Biochemist: How does an antibody grip a surface where glutamates, asparagines and serines, all comfortable in water, lie among a few hydrophobic side chains? That is the problem this site on a TfoX N-terminal domain-containing protein poses for our Fv.

The target is: MNALNKYNEAGESIEGAVSSNFFGKPCFKYNGKAFLSFFQEQMVFKLTNPEIHKEAMSLTGTKLFDPSGKNRPMKQWVQIPSEYSEKLIYFAEKAKEL

The starting binder is: VH: QVQLLESGAELARPGASVKLSCKASGYTFRHDRIQWVRQRPGQGLEWIGAIYRRIGQKRYSQKFKGKATLTADTSSSTASMQLSSLASEDSAVYYCARRHGPIDYWGQGTSVTVSS VL: DIQMTQSPSSLSASLGGKVTITCKANQDLINRVAWYQHKPGKGPRLLIYYADNLMSGISSRFSGSGSGRDYSFSISNLEPEDAATYYCLQQLQYPWTFGGGTKLEIK

Structural biologist: Every structure and outcome here is computed, with no experimental confirmation. Binder residues are marked HC for heavy chain or LC for light chain, and unmarked residues are the target's. Numbering is sequential along each chain. Each variant is made from the current lead, initially the starting design, and its edits carry forward only if it does better.

Biochemist: How does HC R54→G + LC I30→L alter recognition of the target?

Structural biologist: Predicted recognition worsens greatly. HC R54 in CDR-H2 starts with a salt bridge to E15, and LC I30 in CDR-L1 rests against L4 and P26. The variant has no reliable placement, so its contacts are unknown.

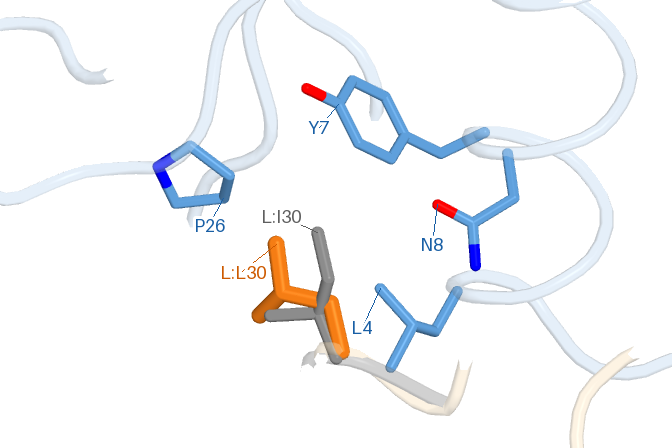
LC I30→L overlaid on the earlier pose near L4 and P26, with the old side chain gray, the new orange and target residues blue. Dashes in these pictures mark polar contacts in a single prediction; the discussion ignores those that don't recur across predictions.

Biochemist: Suppose someone swaps in HC Y52→R + LC R32→N. Is that an upgrade?

Structural biologist: No, a large predicted downgrade. HC Y52 in CDR-H2 hydrogen-bonds to the G16 backbone, while LC R32 in CDR-L1 lies against N8 and F28 and hydrogen-bonds to S19. Asparagine may lack the reach for that, but the new pose is uncertain.

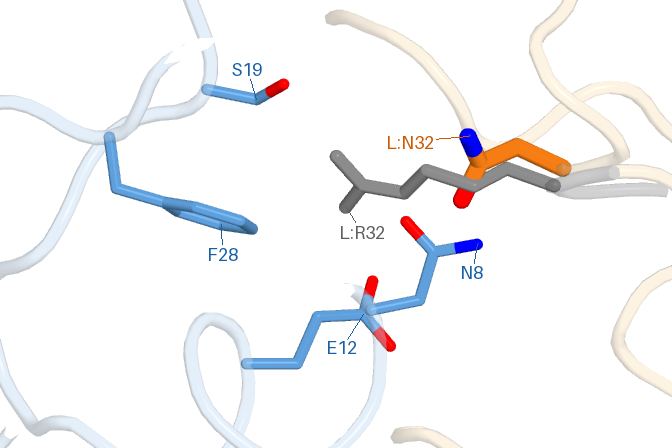
LC R32→N overlaid on the earlier pose near N8, S19 and F28.

Biochemist: Would HC R54→T + LC D52→E disrupt binding?

Structural biologist: Yes, modelled binding is severely disrupted. Threonine cannot keep the E15 salt bridge, and glutamate lengthens the CDR-L2 side chain that hydrogen-bonds to N5. No dependable pose emerges, and either edit could be responsible.

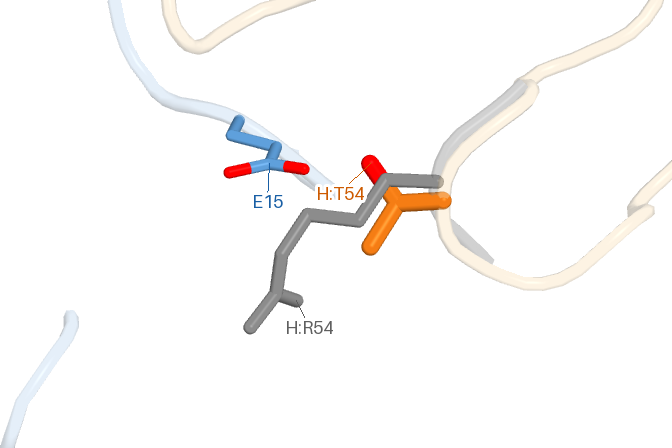
HC R54→T overlaid on the earlier pose near E15.

Biochemist: What would you anticipate from HC Y52→F + LC Y50→L?

Structural biologist: A steep decline in predicted binding. LC Y50 in CDR-L2 lies along the helix at N8, E9 and E12, hydrogen-bonding to E12. Both edits remove a hydroxyl and leucine also loses the ring, though the resulting contacts are unresolved.

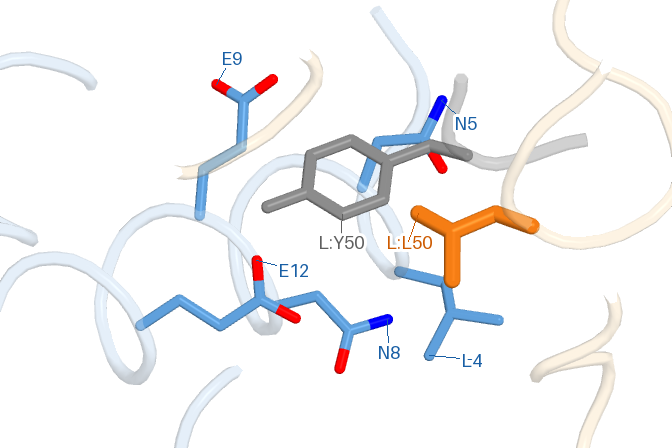
LC Y50→L with N8, E9 and E12.

Biochemist: Can LC I30→V + LC N31→M out-bind the current lead?

Structural biologist: No, it is predicted to fall far short. Valine offers L4 and P26 less surface, and methionine gives up the amide that hydrogen-bonds to N5. These are only possible causes, since the binder cannot be placed with confidence.

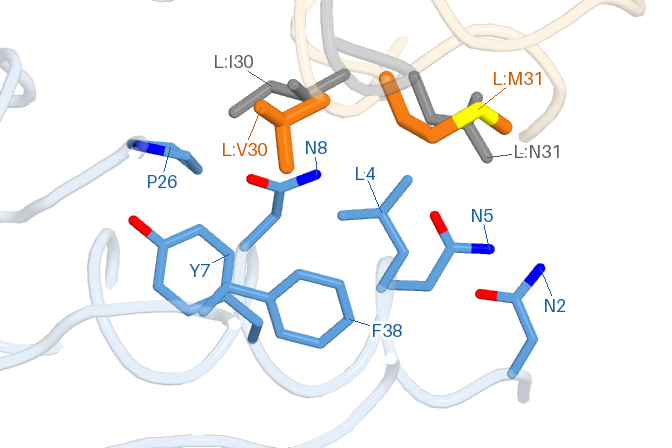
LC I30→V + LC N31→M with L4, N5 and P26.

Biochemist: Rate HC Y52→M + LC N31→R as positive, negative or null for affinity.

Structural biologist: Strongly negative, by prediction. The edits replace the hydrogen-bond partners of G16 and N5 with long, flexible side chains. Without a trustworthy pose, I cannot say where those go.

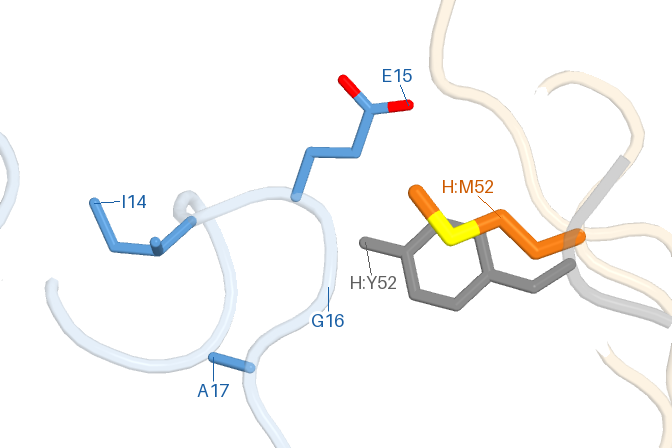
HC Y52→M overlaid on the earlier pose near E15 and G16.

Biochemist: How does LC L92→H + LC Y94→E, in CDR-L3, alter recognition?

Structural biologist: Predicted recognition improves greatly, making this the current lead. The LC L92 backbone hydrogen bond to S19 goes, and neither new residue holds a steady contact, so local contacts don't explain it. Elsewhere, HC I55 now meets E15 and HC R99 forms a salt bridge with E12, suggesting an indirect benefit.

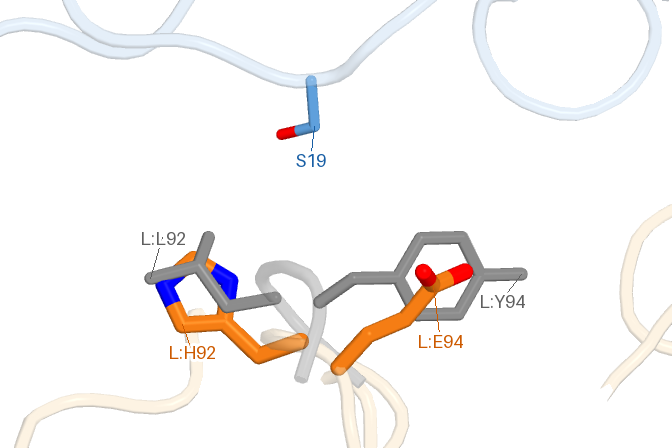
LC L92→H + LC Y94→E with S19.

Biochemist: Would swapping in HC Y52→F + HC R54→G be an upgrade?

Structural biologist: No, a predicted downgrade. HC Y52 only grazes G16 in the current lead, and phenylalanine makes no lasting contact. HC R54 leans on E15, which glycine scarcely reaches. Thinner coverage of this target loop may be the cost.

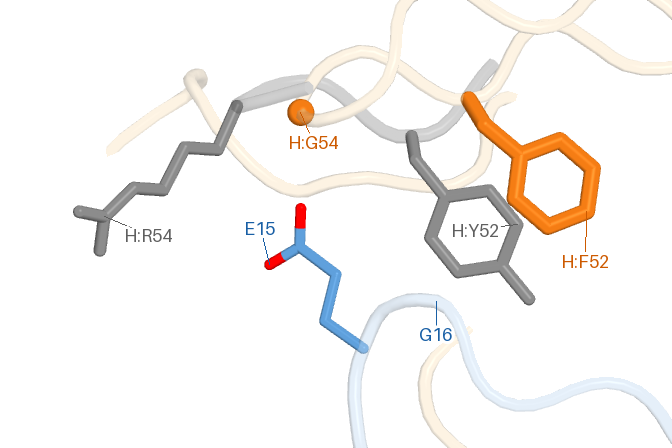
HC Y52→F + HC R54→G with E15 and G16.

Biochemist: Would HC G101→P + LC I30→G disrupt binding?

Structural biologist: Yes, modelled binding weakens. HC P101 in CDR-H3 brushes E12, as glycine does. LC G30 keeps the backbone hydrogen bond to N8 but loses the L4 packing. That hydrophobic loss may outweigh new HC contacts with G16 and E12.

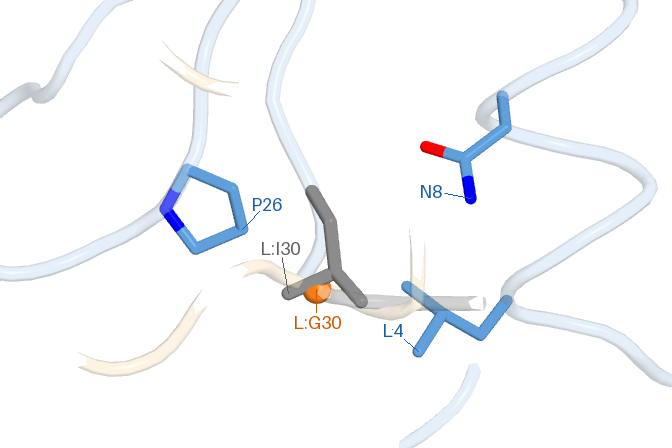
LC I30→G with L4, N8 and P26.

Biochemist: What outcome would you expect from HC G101→K + LC Y50→F?

Structural biologist: A predicted improvement, so both edits join the current lead. HC K101 still only skims E12, although its charge may suit this acidic helix. LC F50 stays against N8 and E12 without the tyrosine's hydrogen bonds. Meanwhile, HC Y52 settles on G16, HC Q57 hydrogen-bonds to that residue's backbone, and LC I30 reaches Y7. Neither edit can take sole credit.

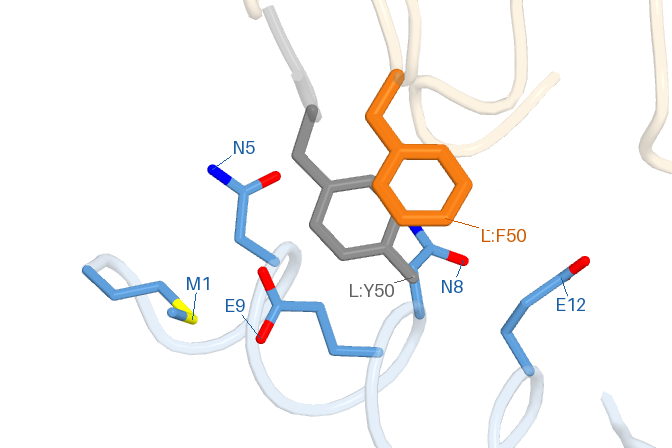
LC Y50→F with N8, E9 and E12.

Biochemist: What does HC Y52→G + LC E94→M do to recognition?

Structural biologist: It worsens sharply in the prediction. In the current lead, HC Y52 covers G16 and LC E94 touches V18, and neither replacement keeps its contact. The binder shifts, gaining other salt bridges but losing the one from HC R54 to E15, along with the backbone pairing of LC H92 with S20.

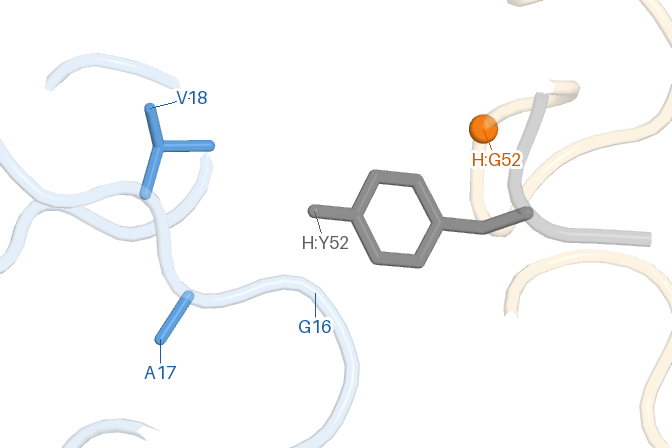
HC Y52→G with G16, A17 and V18.

Biochemist: Suppose the edits are HC Y52→F + LC R32→L. An upgrade?

Structural biologist: No, a major computed downgrade. LC R32 hydrogen-bonds to N8 and S19 and forms a salt bridge with E12, none of which a leucine side chain can do. The binder adopts a different pose, with LC L32 against Y84 and K87 and HC F52 against E9 and E12. I infer that the arginine helps set the orientation.

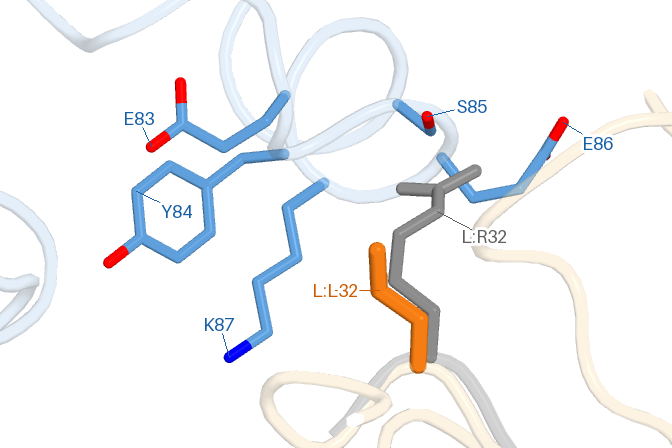
LC R32→L near Y84 and K87, with the old binder overlaid on the new pose.

Biochemist: Does HC R54→S + LC F50→L disrupt binding?

Structural biologist: Yes, binding is predicted to suffer. Serine gives up the E15 salt bridge, and leucine retains N8 but loses E12. The HC Q57 hydrogen bond to G16 also goes. Both smaller side chains may cover too little surface.

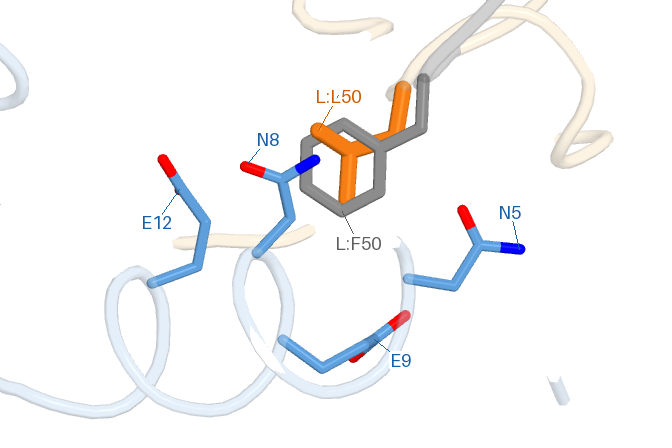
LC F50→L with N8 and E12.

Biochemist: What do you anticipate for HC I55→V + HC R59→M, in CDR-H2?

Structural biologist: A large decline in modelled binding. HC I55 sits against E15, whereas valine only grazes the target's Y30 and N31. Methionine loses the arginine's contact with V18, and HC Q57 loses its bond to G16. Together, the edits seem to loosen this loop's hold.

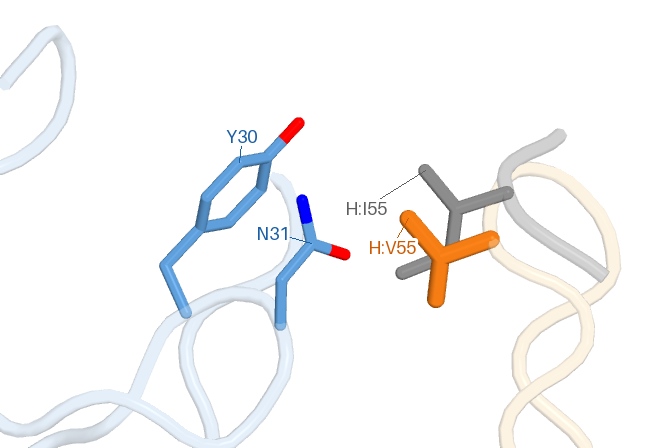
HC I55→V near target Y30 and N31, with the old binder overlaid on the new pose.

Biochemist: Can LC F50→Y + LC N53→Y out-bind the current lead?

Structural biologist: No, its predicted binding falls far short. LC Y50 meets N8 and E9 in place of N8 and E12, and LC Y53 reaches N5 from a previously unengaged CDR-L2 position. However, LC I30 loses Y7 and LC H92 loses its backbone bond to S20. The added bulk may unsettle the neighbouring loops.

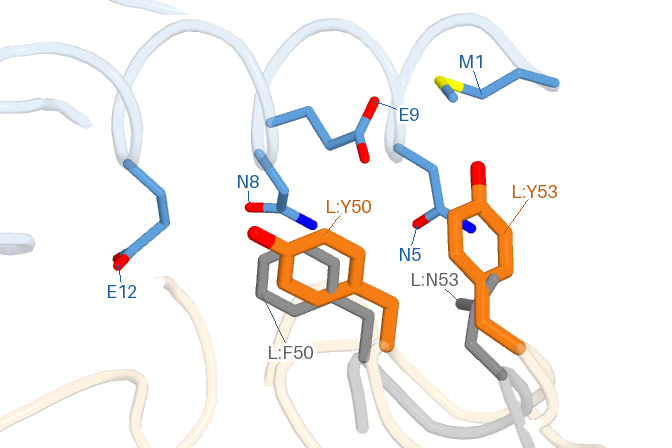
LC F50→Y + LC N53→Y with N5, N8, E9 and E12.

Biochemist: How would you rate HC R54→Y + LC I30→W for affinity?

Structural biologist: Positive, by prediction, and this becomes the current lead. HC Y54 hardly touches E15, so that salt bridge is dispensable in this pairing. LC W30 keeps L4, P26 and the backbone bond to N8, but not Y7. Its broad ring may cover the hydrophobic patch better, though the contacts alone don't explain the gain.

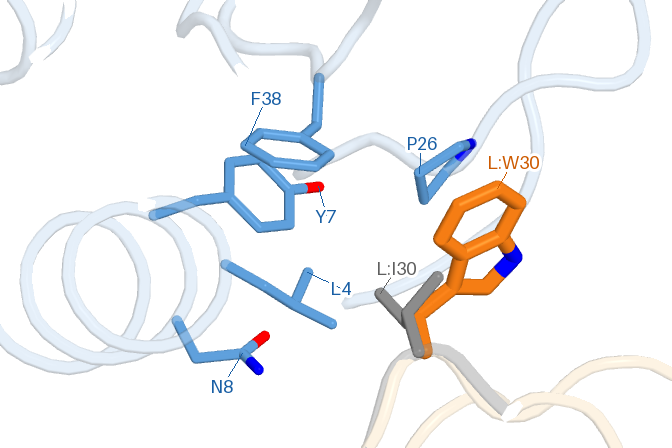
LC I30→W with L4, N8 and P26.

Biochemist: Would HC Y52→F + LC N31→L let the binder outdo the current lead?

Structural biologist: No, the predictions roughly tie, so neither edit is kept. HC F52 still rests on G16 and LC L31 on L4. Here the hydroxyl and amide appear to add little beyond packing.

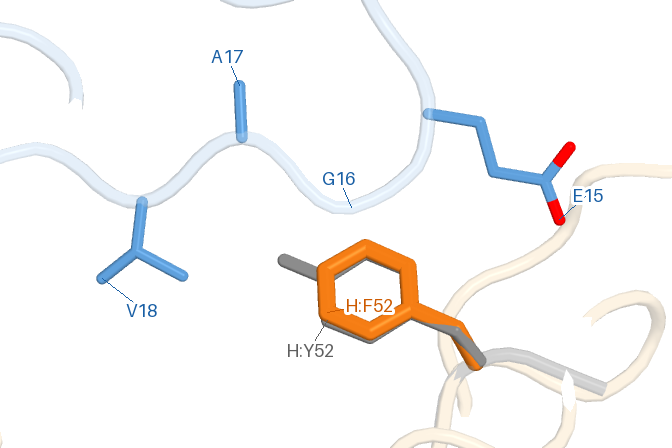
HC Y52→F with E15, G16 and V18.

Biochemist: Which design is best overall?

Structural biologist: The one carrying HC R54→Y + HC G101→K + LC I30→W + LC Y50→F + LC L92→H + LC Y94→E. It is predicted to bind far better than the start, with a confidently modelled interface.

Its sequence is: VH: QVQLLESGAELARPGASVKLSCKASGYTFRHDRIQWVRQRPGQGLEWIGAIYRYIGQKRYSQKFKGKATLTADTSSSTASMQLSSLASEDSAVYYCARRHKPIDYWGQGTSVTVSS VL: DIQMTQSPSSLSASLGGKVTITCKANQDLWNRVAWYQHKPGKGPRLLIYFADNLMSGISSRFSGSGSGRDYSFSISNLEPEDAATYYCLQQHQEPWTFGGGTKLEIK

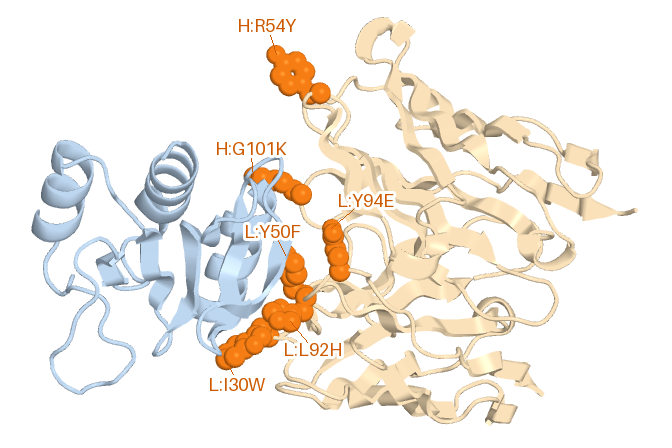
The final complex, with the target pale blue, the binder pale orange and side chains that differ from the start as orange spheres.

Biochemist: So what does this target want from a binder?

Structural biologist: The predictions favor positive charge at E12, supplied by HC R99 and LC R32, with the latter also hydrogen-bonding to N8 and S19. They favor broad rings beside the helix: LC W30 over L4 and P26, and LC F50 along N8, E9 and E12. On the strand, polar LC H92 now hydrogen-bonds to S19, N21 and the S20 backbone, flanked by LC Q27 at N21 and LC E94 at V18. The loop at E15 and G16 takes a hydrogen bond from HC H31 and packing from HC I55, HC Q57 and an aromatic ring at HC position 52.

They argue against replacing LC R32, shrinking LC position 30, putting leucine at LC position 50, crowding CDR-L2 with tyrosines, or changing HC I55 and HC R59 together. Because the edits all come in pairs, each single-position preference remains an inference.